Antibody substitutions against LYR motif-containing protein 2

The target was LYR motif-containing protein 2 from Mesangiospermae: MVNALDLQSFILRARVLKLYRQALKIAHRAPPQARGELKQSIRQEMEKNSECKDKQKIRYLISEGLERIKQLDEMLDMQGH

The starting Fv, with heavy (HC) and light (LC) chains each numbered sequentially: VH: QVQLVQSGAEVKKPGSSVKVSCKASGGTLKYYLLSWVRQAPGQGLEWMGWIAPFLGKTNYAQKFQGRVIITADESSNTAYMELNSLKSEDTAVYYCAKAPGFSLGLFSPRPDEDGSIWGQGTMVTVSS VL: DIVLTQTPLSLPVSLGDQASISCRSSQSLLGSNGYNSLHWYLQKPGQSPKLLIYKGSIRSSGVPDRFSGSGSGTDFTLKISRVEAEDLGVYFCSQHKHVSSITFGAGTKLELK

Co-folded model of the target and the binder:
């Protein structure tokens, strides 16, 4: 039986994976010369935080990541690319 | 710690152009969203545009479209703002600033770094 | 563009007073992350702006706790609980809800009576 703490860890993990997939999808729209480096930066950031166990810090990092993804998406959608 | 150091004051005649430099240290300018903001004497702040060198993207405020060119040179870690067809109303202090809201770090919040790195300003005076 | 309206434009005070500065936005600045994309700066004469408060309410590093930011959505307030001489200057709010346009309030001059 999954306790409340284990369920919260599962939900946070799922949100991190979703965030990572969204970021990589958006990064694929980058110009070809930047695409690889941008994707690598996203992977490095994910690896850097993979050992974090502080749930409040993880929630804060997820909310910051959502804002960063929105900004990146906006920049890549703009005319004057 | 990131710092932005700008070129010195300039006096220009109407109809000429100015190119202000902004050199970064303690960080890699290629990865910034770098804004140019100006302030006429006794007036408020006016955003001119930004450059994201990593993405090869620029964005200009509509007021300056066609007169401003923002560029970056990765090898010298320096950004430039060129304003053409100068008029007396272009007399202002010009700032470069690492703009809030862009970072490649999805999980690395940096509260002070997100919106607080400004150059010292460059006074540009346009007079006949 | 998102318009920021600051009031008052001039705020005369005595040292030790509480000061309150308003910034109102033409559109909500509340993001999906629960933070507001609004910043407060202080510009002293001859200096570039310095960040005081970001995301509506978070003090920048080294900013005294007599400074506080509050509000959400469209209405924001900067308060100084006890004004000191070093607090004099012009206060600006700024917004970055979208990277397509960054705007500033007109400024509030905090000055001695």
């Amino acid at each position: 039986m999954v306790n409340a703490l284990d369920l919260q860890s599962f939900i946070l993990r799922a949100r991190v994976l979703k965030l990572y997939r969204q970021a990589l999808k958006i990064a694929h729209r980058a110009p070809p010369q930047a695409r690889g480096e941008l994707k690598q930066s996203i992977r490095q950031e994910m690896e850097k935080n993979s050992e974090c166990k502080d749930k409040q810090k993880i929630r804060y990092l997820i909310s910051e990541g959502l804002e960063r993804i929105k900004q990146l998406d906006e920049m890549l959608d703009m005319q004057g690319h | 710690q990131v710092q932005l150091v700008q070129s010195g004051a300039e006096v220009k005649k109407p109809g000429s152009s100015v190119k202000v430099s902004c050199k970064a240290s303690g960080g890699t300018l290629k990865y910034y969203l770098l804004s140019w903001v100006r302030q006429a004497p006794g007036q408020g702040l006016e955003w001119m545009g930004w450059i994201a060198p990593f993405l090869g993207k620029t964005n200009y405020a509509q007021k300056f479209q066609g007169r401003v060119i923002i560029t970056a040179d990765e090898s010298s870690n320096t950004a430039y703002m060129e304003l053409n067809s100068l008029k007396s109303e272009d007399t202002a202090v010009y700032y470069c600033a690492k703009a809030p809201g862009f970072s490649l770090g999805l999980f690395s919040p940096r509260p002070d770094e997100d919106g607080s790195i400004w150059g010292q300003g460059t006074m540009v005076t346009v007079s006949s | 563009d998102i318009v920021l309206t600051q009031t008052p434009l001039s705020l005369p005070v005595s040292l030790g007073d509480q000061a309150s500065i308003s910034c109102r936005s033409s559109q909500s600045l509340l993001g999906s992350n629960g933070y507001n994309s609004l910043h407060w700066y202080l510009q002293k004469p001859g200096q570039s702006p310095k960040l005081l408060i970001y995301k509506g309410s978070i003090r920048s590093s080294g900013v005294p706790d007599r400074f506080s930011g509050s509000g959400s959505g469209t209405d924001f307030t900067l308060k100084i609980s006890r004004v000191e001489a070093e607090d004099l200057g012009v206060y600006f709010c700024s917004q970055h809800k979208h990277v397509s346009s960054i705007t500033f309030g007109a400024g509030t001059k905090l000055e001695l009576k």

Nothing was measured here; all structures and outcomes came from structure prediction.

1. HC L106I in CDR-H3, with LC G31L and S32T in CDR-L1, gave a better predicted binder than the start. HC Leu106 had rested against target Arg68, whereas isoleucine packed on Ile42 and made a backbone hydrogen bond to Glu45. The two LC positions, previously without steady contacts, both engaged target Glu67, Leu31 by packing and Thr32 by hydrogen bonding. Any of these could have helped, and all three substitutions went into the current lead.

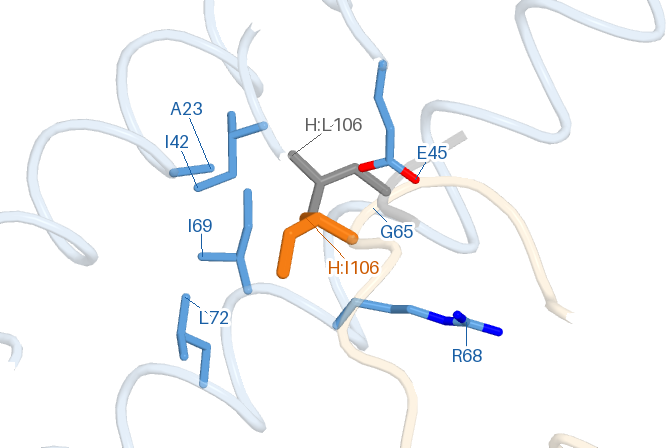
HC L106I near target Ile42, Glu45 and Arg68, with the old side chain gray, the new one orange and target residues blue. Here and below, any dashes link polar atoms that lie close in one sampled model; some don't hold up in repeat predictions, and the text doesn't count them.

2. HC G105A left the modelled interface about as good as before. Alanine preserved glycine's backbone hydrogen bond to target Arg68, while neighbouring HC Ile106 swapped Ile42 for Arg68. The added methyl seemed tolerated without being useful, and it was not kept.

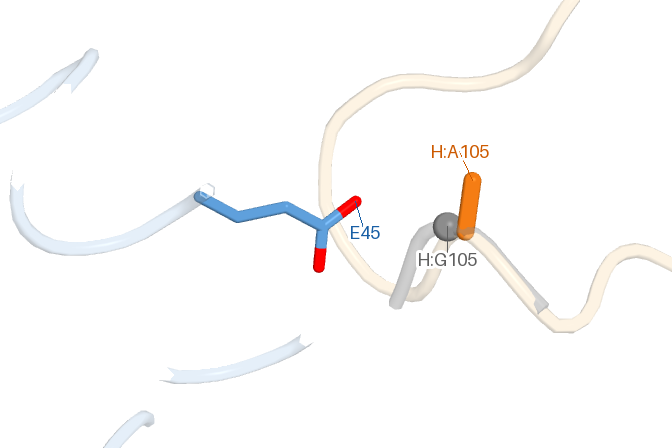
HC G105A beside target Glu45.

3. LC H98R, in CDR-L3, made no real difference to predicted binding. Histidine's hydrogen bond to target Glu74 became a salt bridge, but arginine also brought positive charge close to target Lys70. Attraction and repulsion may have cancelled, and the current lead stood.

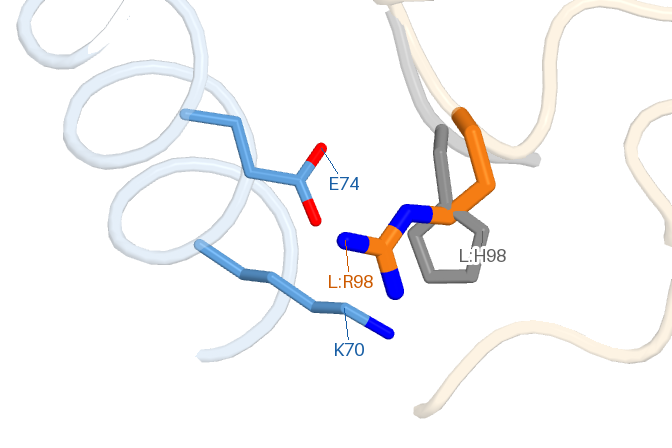
LC H98R with target Lys70 and Glu74.

4. With HC F102L, in CDR-H3, the modelled interface improved. Phenylalanine had packed on target Met75, yet leucine only grazed Gln71. Nearby, HC Phe107 gained packing on target Ile42, although it and HC Ile106 lost backbone hydrogen bonds to Glu45. The contacts did not clearly explain the gain; perhaps the smaller side chain let the loop settle differently. This mutant became the current lead.

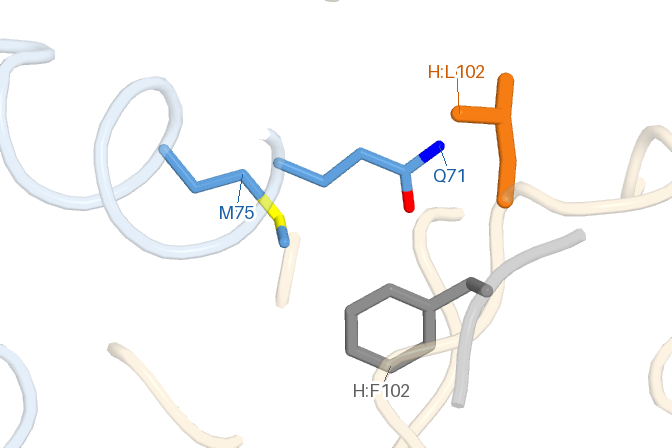
HC F102L with target Gln71 and Met75.

5. HC F54L, HC L102F and LC H98R together made a poorer predicted binder. In CDR-H2, Leu54 held target Ala34 and Leu38 but lost the ring's contact with Glu37. HC Phe102 returned to target Met75, undoing the previous substitution. LC Arg98 sat near target Lys70, this time without a compensating bond to Glu74. Each was a plausible cost, and none was kept.

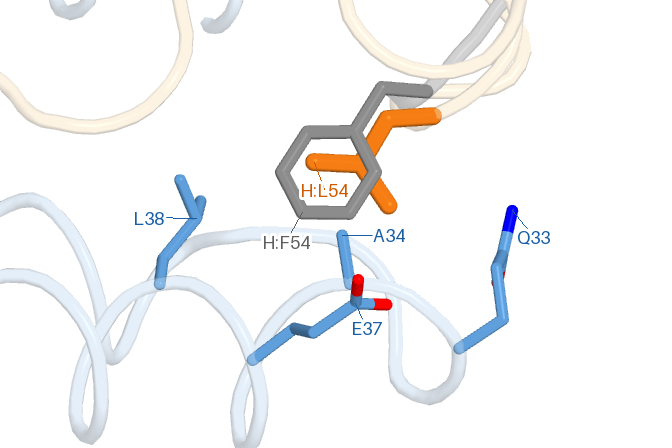
HC F54L with target Ala34, Glu37 and Leu38.

6. The modelled interface deteriorated with HC I106W, HC F107Y and LC N33L. HC Phe107 had occupied a largely nonpolar patch of target Ala23, Ile42, Gly65 and Ile69. Tyrosine contacted only Ser41, while HC Trp106, replacing an isoleucine on Leu38, took over much of that patch. LC Leu33 lost asparagine's hydrogen bond to target Glu64 and moved toward Arg59 and Ile62. The whole pose shifted, breaking the hydrogen bonds from LC Thr32 to target Glu67, so tryptophan's broad packing came with losses elsewhere. The current lead was unchanged.

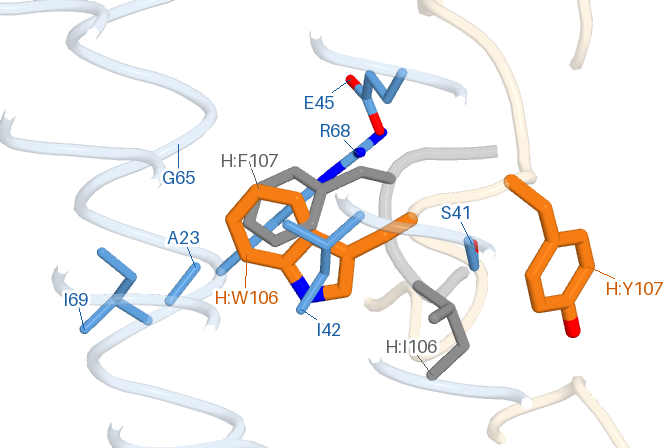
HC I106W and F107Y among target Ala23, Ser41, Ile42, Arg68 and Ile69.

7. HC L104V, HC F107S and LC N33Q produced a far poorer predicted binder. The shorter HC Val104 lost leucine's contact with target Met75. HC Ser107 hydrogen-bonded to target Arg68 but gave up the ring's nonpolar packing, and LC Gln33 lay on Ser63 and Leu66 with no bond to Glu64. Again the pose moved. Losing the phenylalanine anchor was a likely cause, though it was not tested alone, and the mutant was dropped.

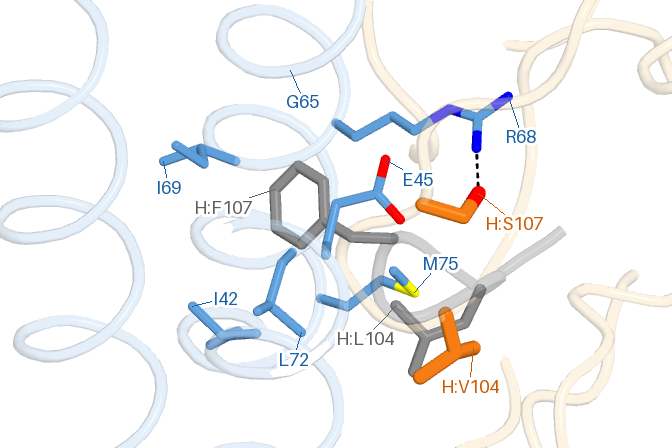
HC F107S and L104V with target Ile42, Arg68, Ile69 and Met75.

8. LC V99P, in CDR-L3, was a poorer predicted binder and was set aside. Valine had packed on target Glu74 and Met75 and made a backbone hydrogen bond to Glu74. Proline kept the packing and added Met78, but it has no backbone NH to donate, and the bond disappeared. That bond probably mattered more than the extra nonpolar contact.

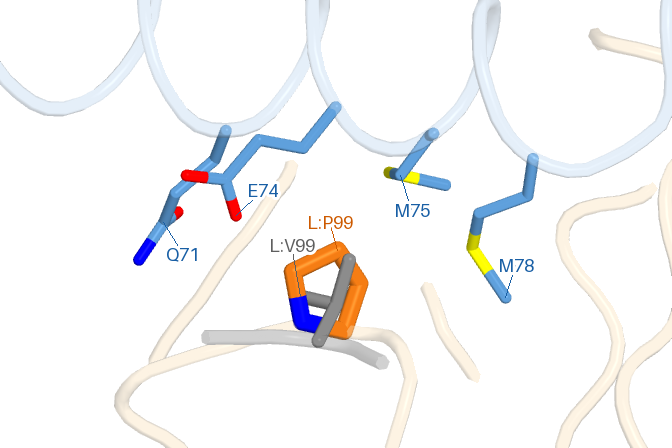
LC V99P with target Glu74, Met75 and Met78.

9. With HC L33K, L55N and I106F, the modelled interface deteriorated sharply. No reliable binding arrangement emerged, so the new contacts could not be read. HC Leu33 in CDR-H1 had packed on target Met75, HC Leu55 in CDR-H2 on Leu72, Met75 and Leu76, and HC Ile106 on Leu38. Putting a charge and an amide against that greasy helix face was presumably costly, though the bulkier ring may have contributed. Nothing was carried forward.

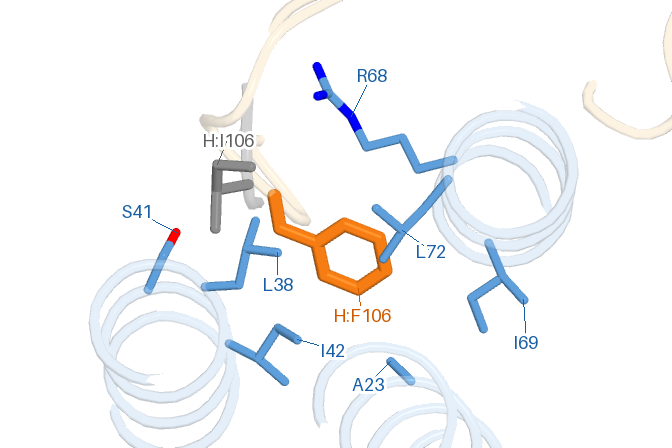
HC I106F with target Leu38, Ser41, Ile42 and Ile69.

10. Combining HC L102F, HC P109T and LC N33S gave a poorer predicted binder than the current lead. HC Phe102 regained target Met75 while HC Phe107 lost Ile42, reversing the exchange seen in mutant 4. HC Thr109 reached target Lys57 and Leu61, where proline had had no steady partner. LC Ser33 retained target Ser63 but lost Glu64 and Glu67. The blame could not be divided, and all three were discarded.

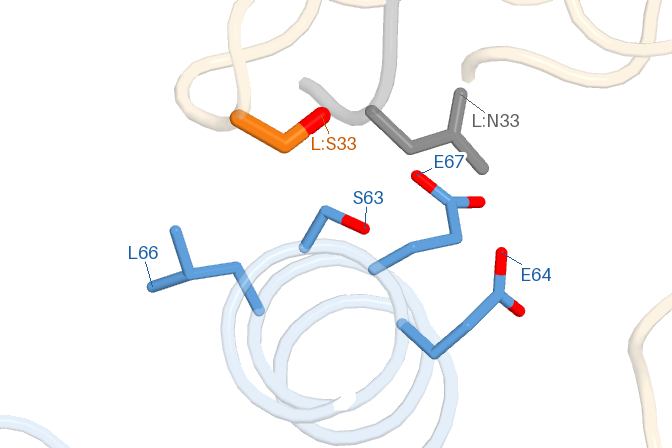
LC N33S with target Ser63, Glu64 and Glu67.

11. LC V99H also made the modelled interface deteriorate, so valine stayed. Histidine packed on target Gln71, Met75 and Met78 but lost both the packing and the backbone hydrogen bond at Glu74. Unlike proline it has an NH, so its bulk may have displaced the backbone. Both replacements pointed to the value of that bond.

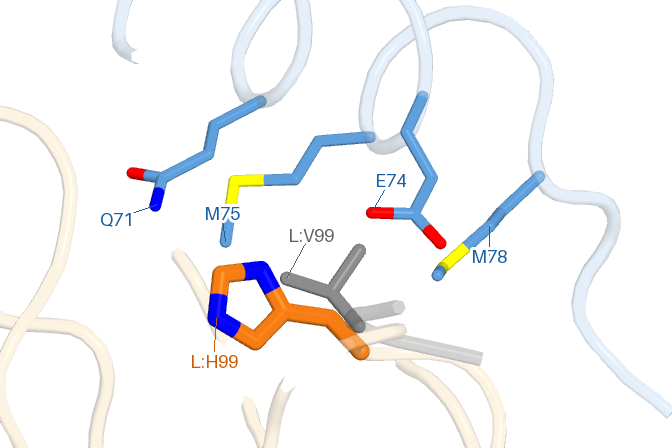
LC V99H with target Gln71, Glu74, Met75 and Met78.

12. HC K57R, G101N and E113D yielded a better predicted binder. In CDR-H2, lysine had packed on target Leu76 and hydrogen-bonded to the Met78 backbone. Arginine bonded to the backbone of both and extended its packing to Met78 and Gly80; its guanidinium suits the exposed carbonyls at a helix end. In CDR-H3, Asn101 hydrogen-bonded to target Arg68 and, through its backbone, to Gln71, which glycine had only brushed. The shorter HC Asp113 lost glutamate's salt bridge to target Arg68. The three entered the current lead together, their separate effects unknown.

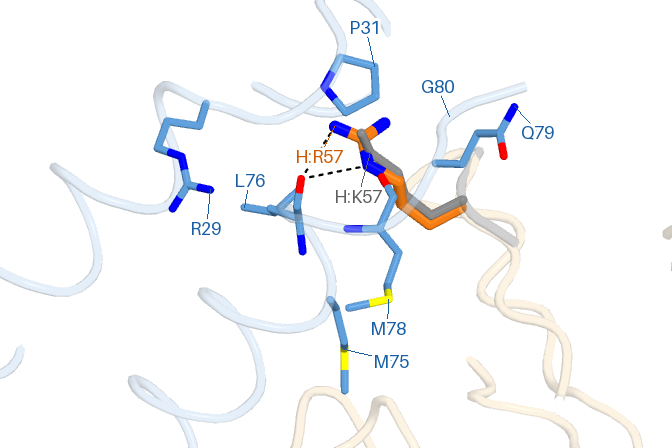
HC K57R with target Leu76, Met78 and Gly80.

13. A far poorer predicted binder resulted from HC F54L, HC L102F and LC V99P. HC Leu54 lost target Ala34, and HC Phe102 packed on Gln71 and Met75, which leucine had touched only lightly. LC Pro99 again lacked the backbone bond to target Glu74, and HC Arg57 let go of Met78. Two of these substitutions went in a direction already unfavorable alone, so their costs may have added up. The current lead stayed.

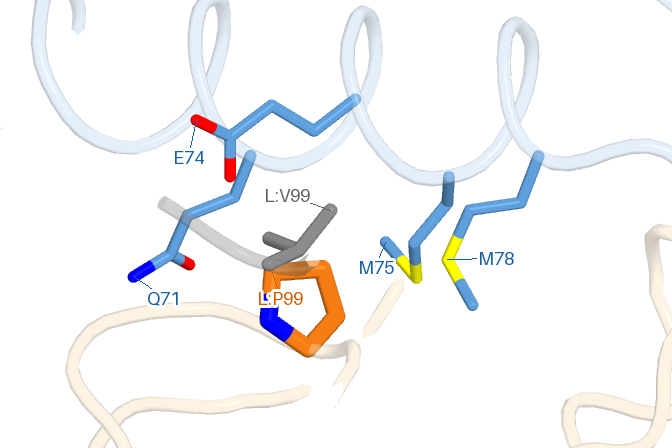
LC V99P with target Gln71, Glu74, Met75 and Met78.

14. The modelled interface deteriorated after HC R57K, HC G105S and LC H98R, and they were not kept. HC Lys57 preserved the hydrogen bonds to the target backbone but lost Gly80. HC Ser105, like glycine, hardly met target Arg68. LC Arg98 packed on target Glu74 without histidine's hydrogen bond, and adjacent LC Lys97 lost its backbone bond to Lys70. These small losses singled out no one substitution.

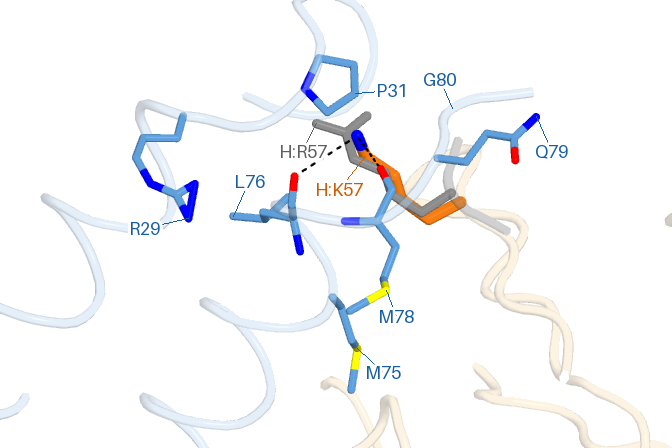
HC R57K with target Leu76, Met78 and Gly80.

15. HC A99E, at the base of CDR-H3, was a poorer predicted binder and was dropped. Neither side chain made steady contact with the target. HC Phe107 gained contacts with target Glu45 and Gly65, but LC Lys97 lost its bond to Lys70 and LC His98 its packing on Glu74. The effect was presumably indirect, with the larger, charged residue disturbing how the loops sat.

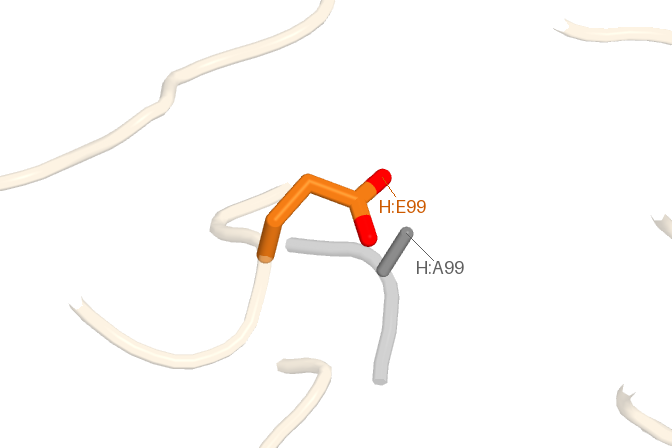
HC A99E, with no target residue close enough to be drawn.

16. With HC F54V, HC P109Q and LC K97A, the modelled interface deteriorated greatly. HC Val54 barely reached target Ala34, abandoning Glu37 and Leu38. HC Pro109 had by now come to pack on target Glu37 and Ser41, whereas glutamine only skimmed Tyr60. LC Ala97 lost the backbone bond to target Lys70. Several parts of the interface loosened at once, and the mutant was not kept.

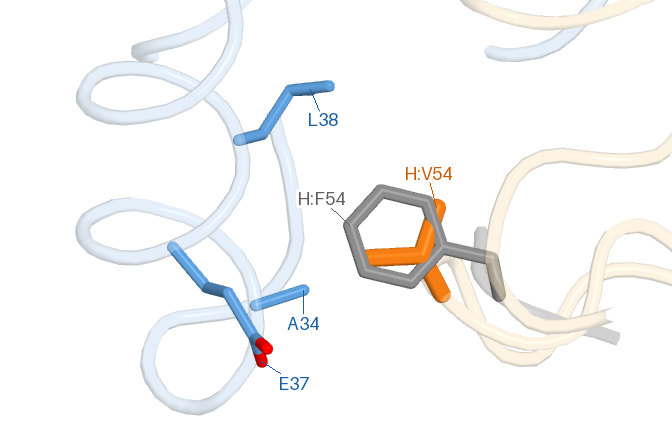
HC F54V with target Ala34, Glu37 and Leu38.

The best design overall was mutant 12, carrying HC K57R, G101N, F102L, L106I and E113D with LC G31L and S32T. It was a far better predicted binder than the start, although its modelled interface was only moderately confident.

Final sequence: VH: QVQLVQSGAEVKKPGSSVKVSCKASGGTLKYYLLSWVRQAPGQGLEWMGWIAPFLGRTNYAQKFQGRVIITADESSNTAYMELNSLKSEDTAVYYCAKAPNLSLGIFSPRPDDDGSIWGQGTMVTVSS VL: DIVLTQTPLSLPVSLGDQASISCRSSQSLLLTNGYNSLHWYLQKPGQSPKLLIYKGSIRSSGVPDRFSGSGSGTDFTLKISRVEAEDLGVYFCSQHKHVSSITFGAGTKLELK

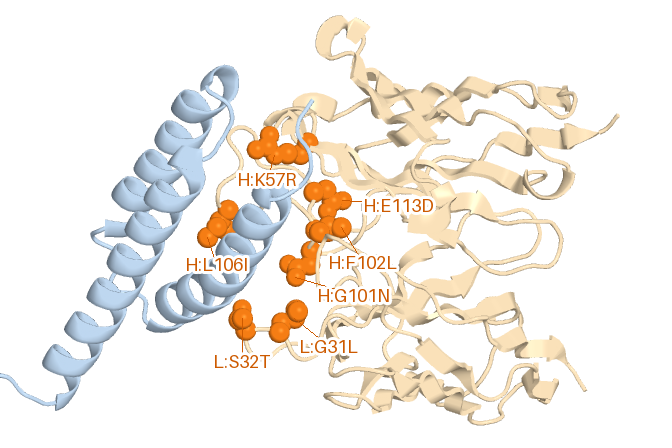
The final complex, with the target pale blue, the binder pale orange and side chains that differ from the start as orange spheres.

For this target, the predictions favored nonpolar anchors with hydrogen bonds around them. HC Phe107 covered target Tyr20, Ala23, Ile42 and Ile69, and HC Phe54 covered Ala34, Glu37 and Leu38. HC Leu33, Trp50 and Leu55 shared the hydrophobic face formed by target Leu72, Met75, Leu76 and Met78. Among the polar partners, HC Arg57 met the backbone of target Leu76 and Met78, HC Lys30 and Tyr31 held Glu37, and HC Asn101, Ser103 and Asp114 engaged Arg68. On the other chain, LC Leu31 lay on target Glu67, while LC His98 and the backbone of LC Val99 bonded to Glu74.

Single substitutions gave the firmest advice: the predictions favored leucine over phenylalanine at HC 102, valine over proline or histidine at LC 99, and alanine over glutamate at HC 99. Arginine at LC 98, beside target Lys70, offered no gain. Less certainly, because the evidence came from combined substitutions, they favored keeping phenylalanine at HC 54 and 107 and asparagine at LC 33, and avoiding bulky aromatics at HC 106 and polar residues at HC 33 and 55.